The target was a predicted bacterial lactoylglutathione lyase: MQLGAFSISLSVKDLKASQSFYEALGFITMGDYSDQGWMMLKNGDTIIGLFKGMFEGNMLTFNPGWDQNAQNLDDFDDVRVIQNHLKKAGIELSEEADPDSKGPAHITLKDPDGNVILIDQHRS

The starting binder was an antibody Fv: VH: QVQLVQSGAEVKKPGASVKVSCKAFGYSSVMAFMHWVRQAPGQGLEWVGWIFFFNGKTNYAQKFQGRVTMTRDTSISTAYMELSRLRSDDTAVYYCARLDFGNPDSEIWGQGTMVTVSS VL: DIQMTQSPSSVSASVGDRVTIACRASESIDSALNWYQQRPGKAPQLLIYAASKLQSGVPSRFSGSGSGTDFTLTINSLQPEDFATYYCQQSYESPATFGGGTKLEIK

Predicted complex (target, then binder):
Amino acid sequence: MQLGAFSISLSVKDLKASQSFYEALGFITMGDYSDQGWMMLKNGDTIIGLFKGMFEGNMLTFNPGWDQNAQNLDDFDDVRVIQNHLKKAGIELSEEADPDSKGPAHITLKDPDGNVILIDQHRS
Amino acid sequence: QVQLVQSGAEVKKPGASVKVSCKAFGYSSVMAFMHWVRQAPGQGLEWVGWIFFFNGKTNYAQKFQGRVTMTRDTSISTAYMELSRLRSDDTAVYYCARLDFGNPDSEIWGQGTMVTVSS
Amino acid sequence: DIQMTQSPSSVSASVGDRVTIACRASESIDSALNWYQQRPGKAPQLLIYAASKLQSGVPSRFSGSGSGTDFTLTINSLQPEDFATYYCQQSYESPATFGGGTKLEIK
């Protein structure tokens, strides 16, 4: 089962302070949307999103059908297929995709420790 | 081929409510803001507020606080703006505009919804 | 609220002219200033964000400058399709406020 591109979404209090910290770790700012309260940083294949005032806690974000450069994969597991496998494994989802829908959709869940996982498909 | 399609024009009497919808086609990311902006006839642009699709968090301009309610349905990629206790000076075209993290360099606007408030 | 003052409110110019539109914020907004173009009967479209960065697909004859409180939109070599109303908007704090607009008319 392939989940696609991965990033971590960090809830931060001060975007500029956090940006400076991760730039010192060798991250490059890929998108500065600080006027909207967020930005994207990259170090090699590692992607971090910084978000101020939008949610509490941190979350793991996956994008089915994309590689780490946001390029479409030739073959991928649709989020509704992923949903079915998780439900058959007895995993409860927080938000579900409509199984009769096609194209972009998302699901959310929590791991056993309450860490939020977002699986957000942007393509068909 | 990303676009926002808004509900059709509305004619309302003073004291009524109106609910305008804005549906996104071509993608459905929940990491997105939907902004609402209005424009009275012959006037400039006025920001009403935003809703964050992921968790439904809202932020309203003080002028509209207590009269506006923004909601969303992530399963159909649709945002709604409801304005209550309408008065004649609420007559305007209401626009939605979307910014999302999956396409951060592209701000997309709906076609606008004319709301006319008259007796 | 941060108030945005645009000048002039209207301008008439000829194709090929250089046009400059000013926007002043009531307090410092660093570089959090957007410029929008609105053609008659159409929704606004983003031209410039962060004071000076061109939105994808915007012609290079458009440029923005300024920081703090004073900002400028410049159109070099005006084209017929540039007939529109132009708005500045601060995105520094809520509520996001717009300037009053500048109507650009072609002579």
């Amino acid at each position: 089962m392939q989940l696609g591109a991965f990033s971590i979404s960090l809830s931060v209090k001060d975007l500029k302070a956090s940006q400076s910290f991760y730039e010192a770790l060798g991250f490059i700012t890929m998108g500065d949307y600080s006027d909207q309260g967020w930005m994207m940083l990259k170090n090699g294949d590692t992607i971090i999103g910084l978000f101020k005032g939008m949610f509490e806690g941190n979350m793991l974000t996956f994008n089915p059908g994309w590689d780490q450069n946001a390029q479409n994969l030739d073959d991928f597991d649709d989020v509704r297929v992923i949903q079915n496998h998780l439900k058959k494994a007895g995993i409860e989802l927080s938000e579900e995709a409509d199984p009769d829908s096609k194209g972009p959709a998302h699901i959310t869940l929590k791991d056993p420790d309450g860490n939020v996982i977002l699986i957000d498909q942007h393509r068909s | 081929q990303v676009q926002l399609v808004q509900s059709g024009a509305e004619v309302k009497k003073p004291g009524a409510s109106v609910k305008v919808s804005c549906k996104a086609f071509g993608y459905s990311s929940v990491m997105a803001f939907m902004h609402w902006v209005r424009q009275a006839p012959g006037q400039g642009l006025e920001w009403v507020g935003w809703i964050f699709f992921f968790n439904g968090k809202t932020n309203y301009a003080q002028k509209f606080q207590g009269r506006v309610t923004m909601t969303r349905d992530t399963s159909i990629s649709t945002a709604y703006m409801e304005l209550s206790r309408l008065r004649s000076d609420d007559t305007a075209v209401y626009y939605c505009a979307r910014l999302d993290f999956g396409n951060p360099d592209s701000e997309i606007w709906g076609q606008g919804t004319m709301v006319t408030v008259s007796s | 609220d941060i108030q945005m003052t645009q000048s002039p409110s209207s301008v008439s110019a000829s194709v090929g002219d250089r046009v400059t539109i000013a926007c002043r914020a009531s307090e410092s907004i660093d570089s959090a200033l957007n410029w929008y173009q609105q053609r008659p009967g159409k929704a606004p479209q983003l031209l410039i964000y962060a004071a000076s960065k061109l939105q994808s697909g915007v012609p290079s004859r458009f440029s923005g400058s300024g920081s703090g409180t004073d900002f400028t939109l410049t159109i070099n070599s005006l084209q017929p399709e540039d007939f529109a109303t132009y708005y500045c908007q601060q995105s520094y704090e809520s509520p996001a406020t717009f300037g009053g607009g500048t109507k650009l008319e072609i002579k």

Binder residues are marked HC (heavy chain) or LC (light chain), and unmarked residues belong to the target. Numbering runs sequentially along each chain and follows no antibody scheme.

The site was a largely hydrophobic surface formed by strand residues Y33, W38, F51, M59 and L118 and loop residue M54, with polar D35, Q36 and D120 alongside. In the starting model, the three HC CDR loops made most of the contacts. All structures here were computed, and every effect on binding was judged from a model's assessment of the interface, with nothing measured.

## Mutant 1: LC K53R

LC K53R improved predicted binding. The lysine in CDR-L2 had no stable partner, whereas the arginine lay against M30, perhaps helped by its longer reach and flat guanidinium group. The pose also shifted: HC H35 gained a hydrogen bond to Q36 and HC F33 met W38, while contacts such as HC T74 with H106 disappeared. The benefit may therefore have been partly indirect. This mutant became the parent sequence.

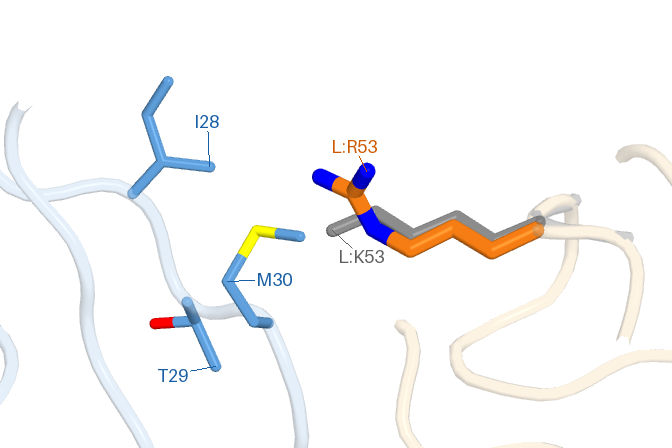
LC K53R near I28, T29 and M30, with the old binder laid onto the new pose, the old side chain gray, the new one orange and target residues blue. Dashes in these pictures mark polar contacts in a single prediction; a bond that most other predictions lack is treated as absent in the text.

## Mutant 2: LC S91T

Predicted binding was essentially unchanged by LC S91T, which was not kept. Both residues touched Y33, hydrogen-bonded to the D32 backbone and formed backbone-to-backbone bonds with S34 and D35. Threonine retains the hydroxyl, and its extra methyl apparently added little.

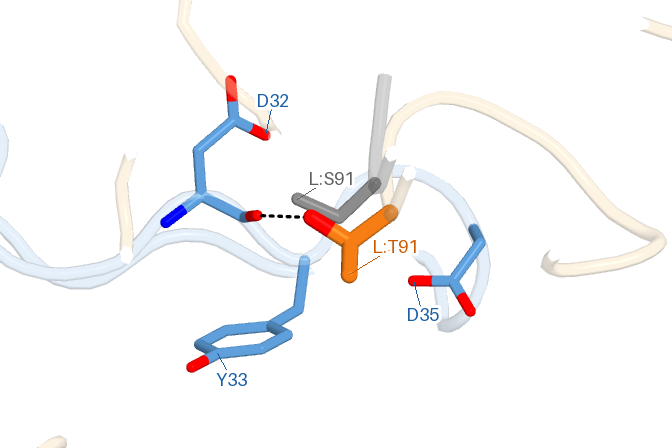
LC S91T beside D32, Y33 and D35.

## Mutant 3: HC S28Q

HC S28Q reduced predicted binding and was dropped. The small CDR-H1 serine had rested against P104, which the glutamine only grazed. HC F101 also lost contact with I48, and LC Y92 lost a backbone hydrogen bond to D35. The longer side chain may have fitted poorly enough to disturb distant contacts.

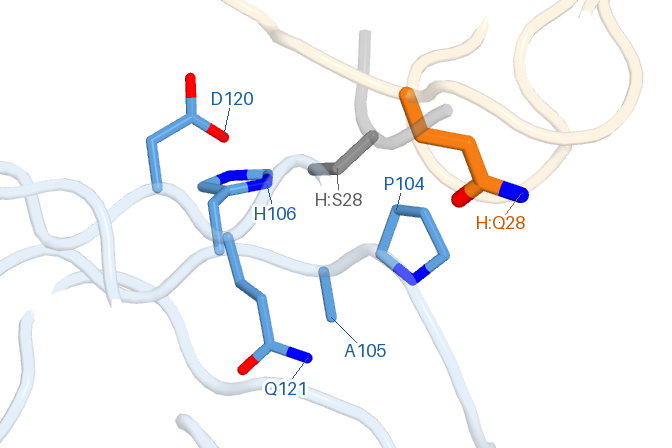
HC S28Q with P104, H106 and D120.

## Mutant 4: HC H35L+F52I+K57T

With HC H35L+F52I+K57T, predicted binding was greatly reduced. In the parent sequence, HC H35 hydrogen-bonded to Q36, HC F52 and HC K57 lay against M54, and the lysine also bonded to the G53 backbone. The mutant could not be placed reliably on the target. Losing polar groups and an aromatic ring plausibly mattered, but no single substitution could be blamed, and none was kept.

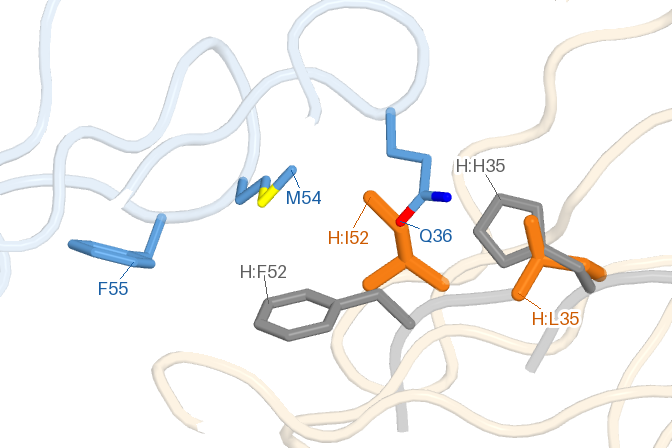
HC H35L+F52I with Q36, M54 and F55.

## Mutant 5: HC F101Y + LC S91T+E93D

HC F101Y + LC S91T+E93D sharply reduced predicted binding, so the parent sequence stood. HC F101, in CDR-H3, had nestled among W38, M40, I48, G49 and F51. Tyrosine lost I48 and added a hydrogen bond to the G49 backbone. LC T91 kept the serine's contacts, and LC position 93 remained peripheral. Burying a hydroxyl in hydrophobic surroundings was a possible cause, though this mutant did not isolate it.

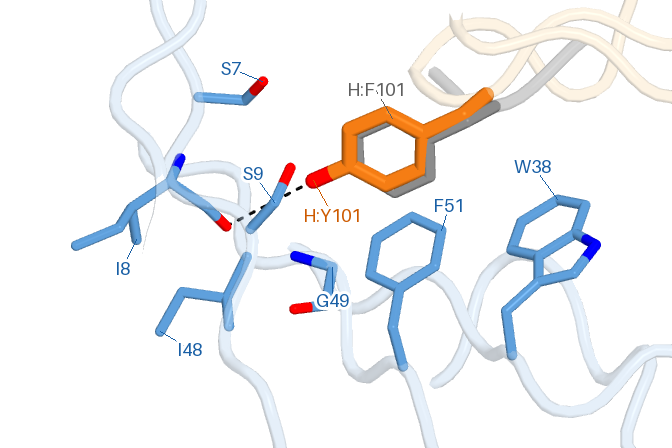
HC F101Y among W38, I48, G49 and F51.

## Mutant 6: HC G102F + LC D30G+S91T

The combination HC G102F + LC D30G+S91T left predicted binding about the same and was not adopted. HC G102 had only brushed M40, while the phenylalanine reached S7. LC D30G removed a salt bridge to K16, and LC S91T again preserved its contacts. A packing gain and an electrostatic loss may have cancelled.

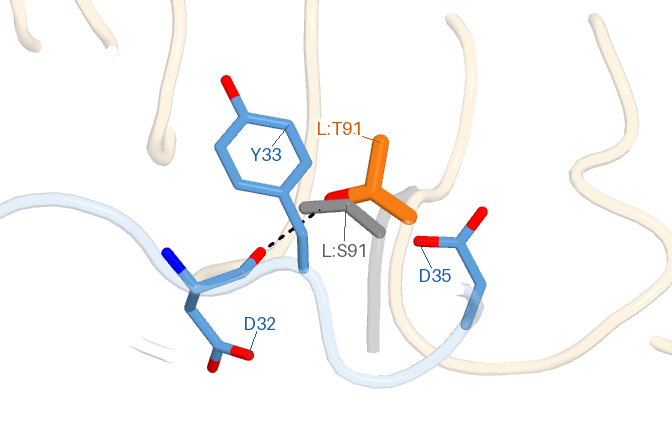
LC S91T next to D32, Y33 and D35.

## Mutant 7: HC N55W

Predicted binding was greatly reduced by HC N55W. The CDR-H2 asparagine had hydrogen-bonded to the M54 backbone, and with tryptophan the model found no dependable pose. The bulky indole probably could not reproduce that compact polar contact, and it may also have strained the loop. Asparagine stayed.

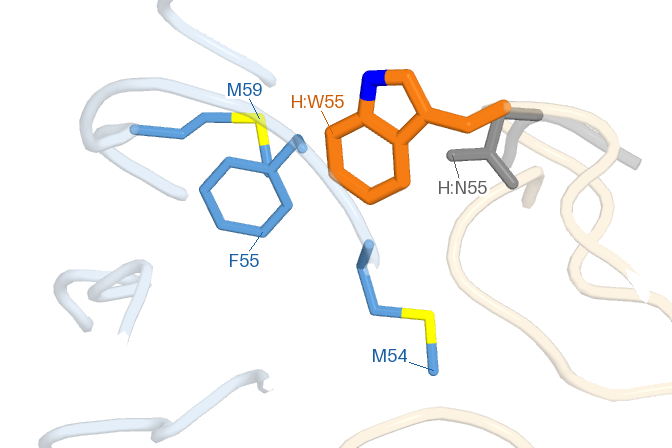
HC N55W near M54, F55 and M59.

## Mutant 8: HC F54I

HC F54I reduced predicted binding and was discarded. Both side chains contacted M59, so the local contact did not explain the result. Elsewhere, HC Y27 replaced HC S28 against P104 and bonded to D120, while HC F101 lost I48 and HC N103 lost A70. Exchanging a flat ring for a branched chain may have altered how the loops sat.

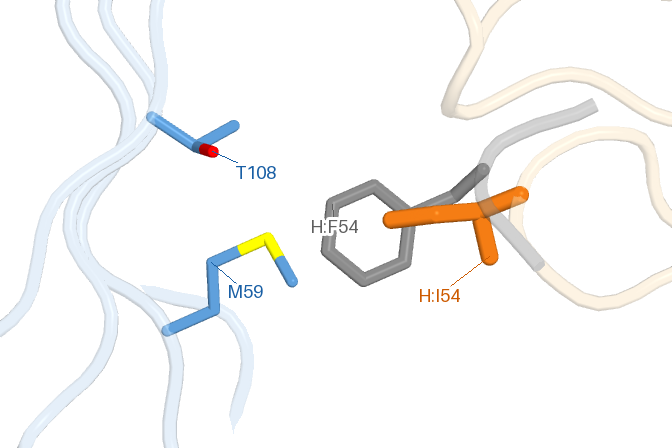
HC F54I with M59 and T108.

## Mutant 9: HC L99F+F101I + LC D30S

For HC L99F+F101I + LC D30S, predicted binding was reduced, and the parent sequence was retained. HC position 99 touched Y33 with either residue. Isoleucine at HC 101 held W38 and F51 but no longer reached M40, I48 or G49, and LC D30S gave up the K16 salt bridge. HC M31 also slipped off F51. An underfilled pocket and the missing charge pair could both have contributed.

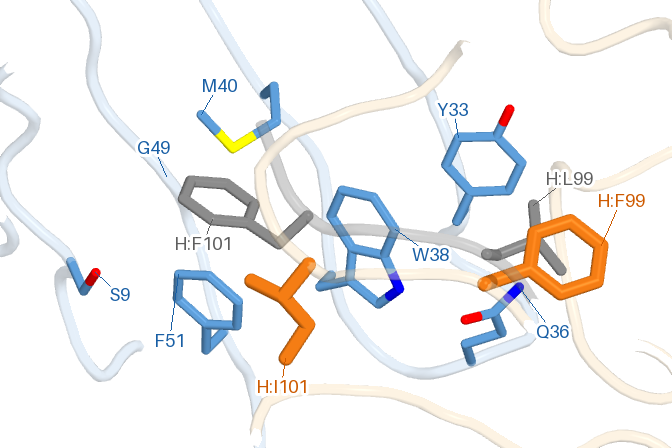
HC L99F+F101I with Y33, W38, M40 and F51.

## Mutant 10: HC S28T+M31F + LC R53K

HC S28T+M31F + LC R53K strongly reduced predicted binding and was set aside. Beforehand, HC S28 touched P104, HC M31 lay among F51, M59 and L118, and LC R53 met M30. No reliable pose emerged afterwards. A rigid ring may not have fitted where flexible methionine did, but the mutant also reversed the earlier arginine gain, so the causes could not be separated.

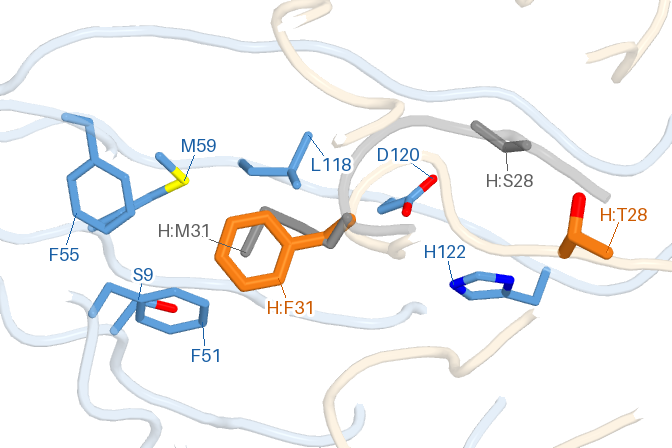
HC S28T+M31F with F51, M59, L118 and D120.

## Mutant 11: HC G102F

On its own, HC G102F improved predicted binding and entered the parent sequence. Where glycine had scarcely reached M40, the ring packed against I47, N63 and W66, probably covering surface that had been left open. HC F101 traded I48 for I47, and HC F54 regained L118, among other shifts. Set against mutant 6, this suggested that the LC substitutions there had masked the benefit, most plausibly through loss of the K16 salt bridge.

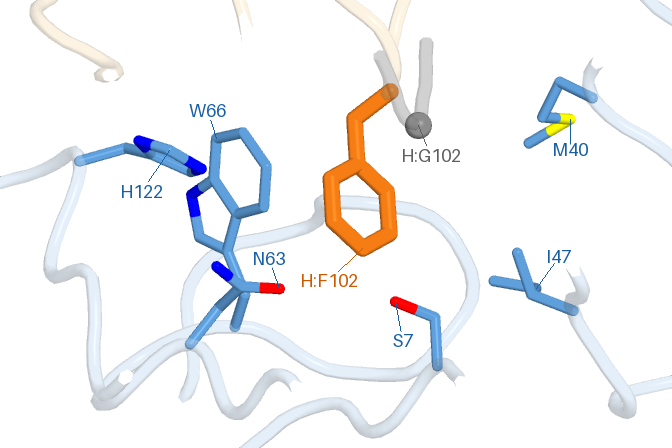
HC G102F among M40, I47, N63 and W66.

## Mutant 12: LC R53E

The charge reversal LC R53E greatly reduced predicted binding. In the new parent sequence, arginine hydrogen-bonded to the T29 backbone, whereas glutamate made no lasting contact. HC contacts with P104, I47 and G31 were also lost. Glutamate is shorter and cannot donate a hydrogen bond to a backbone carbonyl. Since lysine had also fared less well, reach and guanidinium geometry seemed to matter beyond positive charge. Arginine was kept.

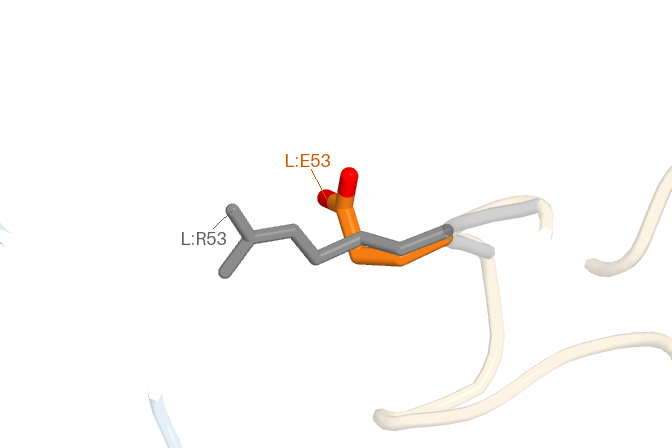
LC R53E, with the old binder laid onto the new pose.

## Mutant 13: HC Y27H + LC Y49A+S91G

Predicted binding improved with HC Y27H + LC Y49A+S91G, and all three substitutions were carried forward. The histidine kept the tyrosine's contact with H122 but not with W66. LC Y49A removed a glancing framework contact with M30, and LC G91 preserved the backbone-to-backbone bond with D35. These contacts did not explain the gain. Smaller side chains might have eased crowding, but none could be credited individually.

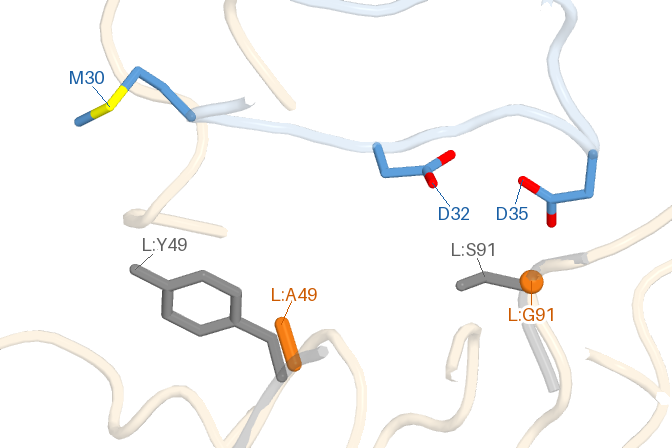
LC Y49A+S91G near M30, D32 and D35.

## Mutant 14: HC F101Y

HC F101Y alone greatly reduced predicted binding and was rejected. Tyrosine retained W38, M40, G49 and F51, lost I47 and again hydrogen-bonded to the G49 backbone. That bond apparently did not repay the cost of desolvating and accommodating a hydroxyl in this pocket. The result made the same substitution the likeliest cause of the loss in mutant 5.

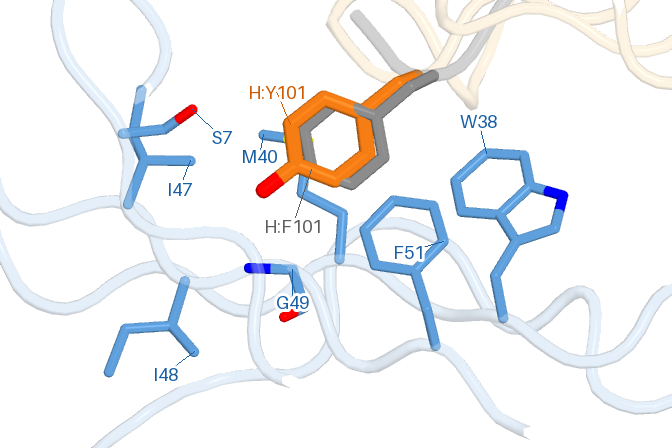
HC F101Y with W38, M40, I47, G49 and F51.

## Mutant 15: LC S94G

LC S94G made no appreciable difference to predicted binding. Serine and glycine both only skimmed D35, suggesting that this CDR-L3 side chain contributed little. HC H27 gained a bond to the H122 backbone and a contact with R123, without evident benefit. The parent sequence stayed as it was.

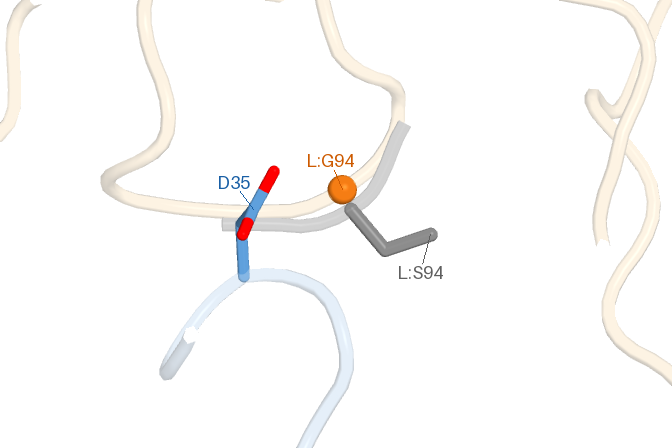
LC S94G beside D35.

## Mutant 16: LC Y92S

After LC Y92S, predicted binding was virtually unchanged, and the substitution was not kept. Tyrosine had made only marginal contact with K16, S34 and D35, and serine still brushed the latter two. Despite its size, the ring appeared to do little at the interface.

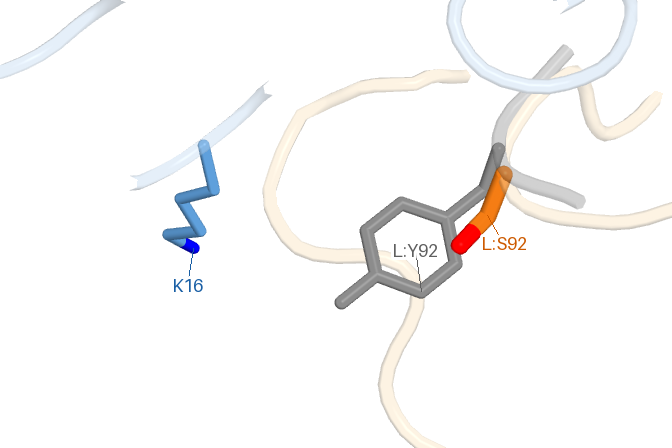
LC Y92S near K16.

## Mutant 17: HC H27Y+F101Y + LC E93D

HC H27Y+F101Y + LC E93D sharply reduced predicted binding and was not adopted. HC position 27 still touched H122, but tyrosine at HC 101 retained only W38 and F51, and LC E93D removed a faint contact with D35. HC S29 also lost its hold on H122, and HC V30 its backbone bond to D120. Given mutant 14, HC F101Y was probably the main cause.

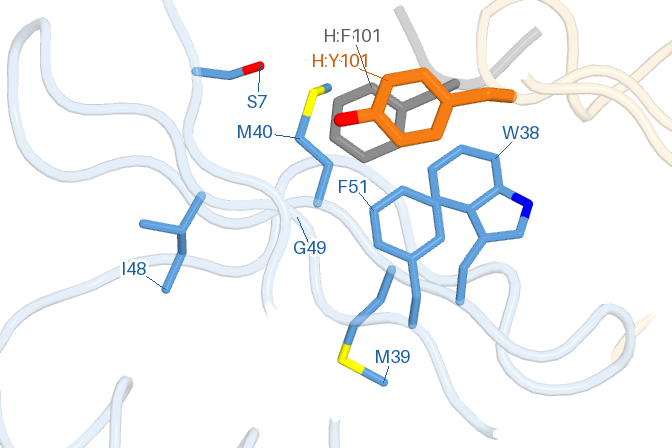
HC F101Y alongside W38, M40, G49 and F51.

## The resulting design

The best design overall was mutant 13: VH: QVQLVQSGAEVKKPGASVKVSCKAFGHSSVMAFMHWVRQAPGQGLEWVGWIFFFNGKTNYAQKFQGRVTMTRDTSISTAYMELSRLRSDDTAVYYCARLDFFNPDSEIWGQGTMVTVSS VL: DIQMTQSPSSVSASVGDRVTIACRASESIDSALNWYQQRPGKAPQLLIAAASRLQSGVPSRFSGSGSGTDFTLTINSLQPEDFATYYCQQGYESPATFGGGTKLEIK

It carried HC Y27H+G102F + LC Y49A+K53R+S91G. Its predicted binding was greatly improved over the start, although confidence in the modelled interface was only moderate.

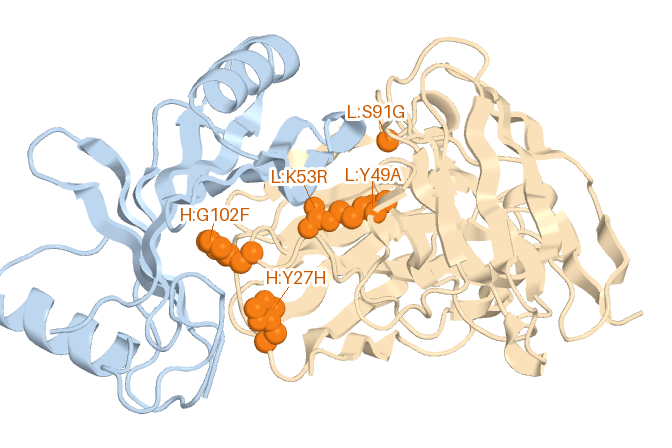
The whole final complex, with the target pale blue, the binder pale orange and side chains that differ from the start as orange spheres.

The predictions favored a hydrophobic CDR-H3 core, with phenylalanine at HC 101 against W38, M40, I47, G49 and F51, and another at HC 102 reaching S7, N63, W66 and H122. HC M31, HC F33, HC F52 and HC F54 covered the adjoining surface of F51, M54, M59 and L118. Of those four, only HC 54 was varied alone, and there phenylalanine was preferred to isoleucine.

Around that core, the models favored a small residue at HC 28, asparagine at HC 55 for the M54 backbone and arginine at LC 53 for the backbone near T29 and M30. The HC H35 bond to Q36, the HC K57 bond to G53 and the LC D30 charge looked worth preserving, on evidence from combined substitutions only. CDR-L3 held D35 through its backbone and tolerated the changes tried at LC 91, 92 and 94.

The clearest things to avoid, by these predictions, were tyrosine at HC 101, tryptophan at HC 55 and glutamate at LC 53, followed by glutamine at HC 28 and isoleucine at HC 54.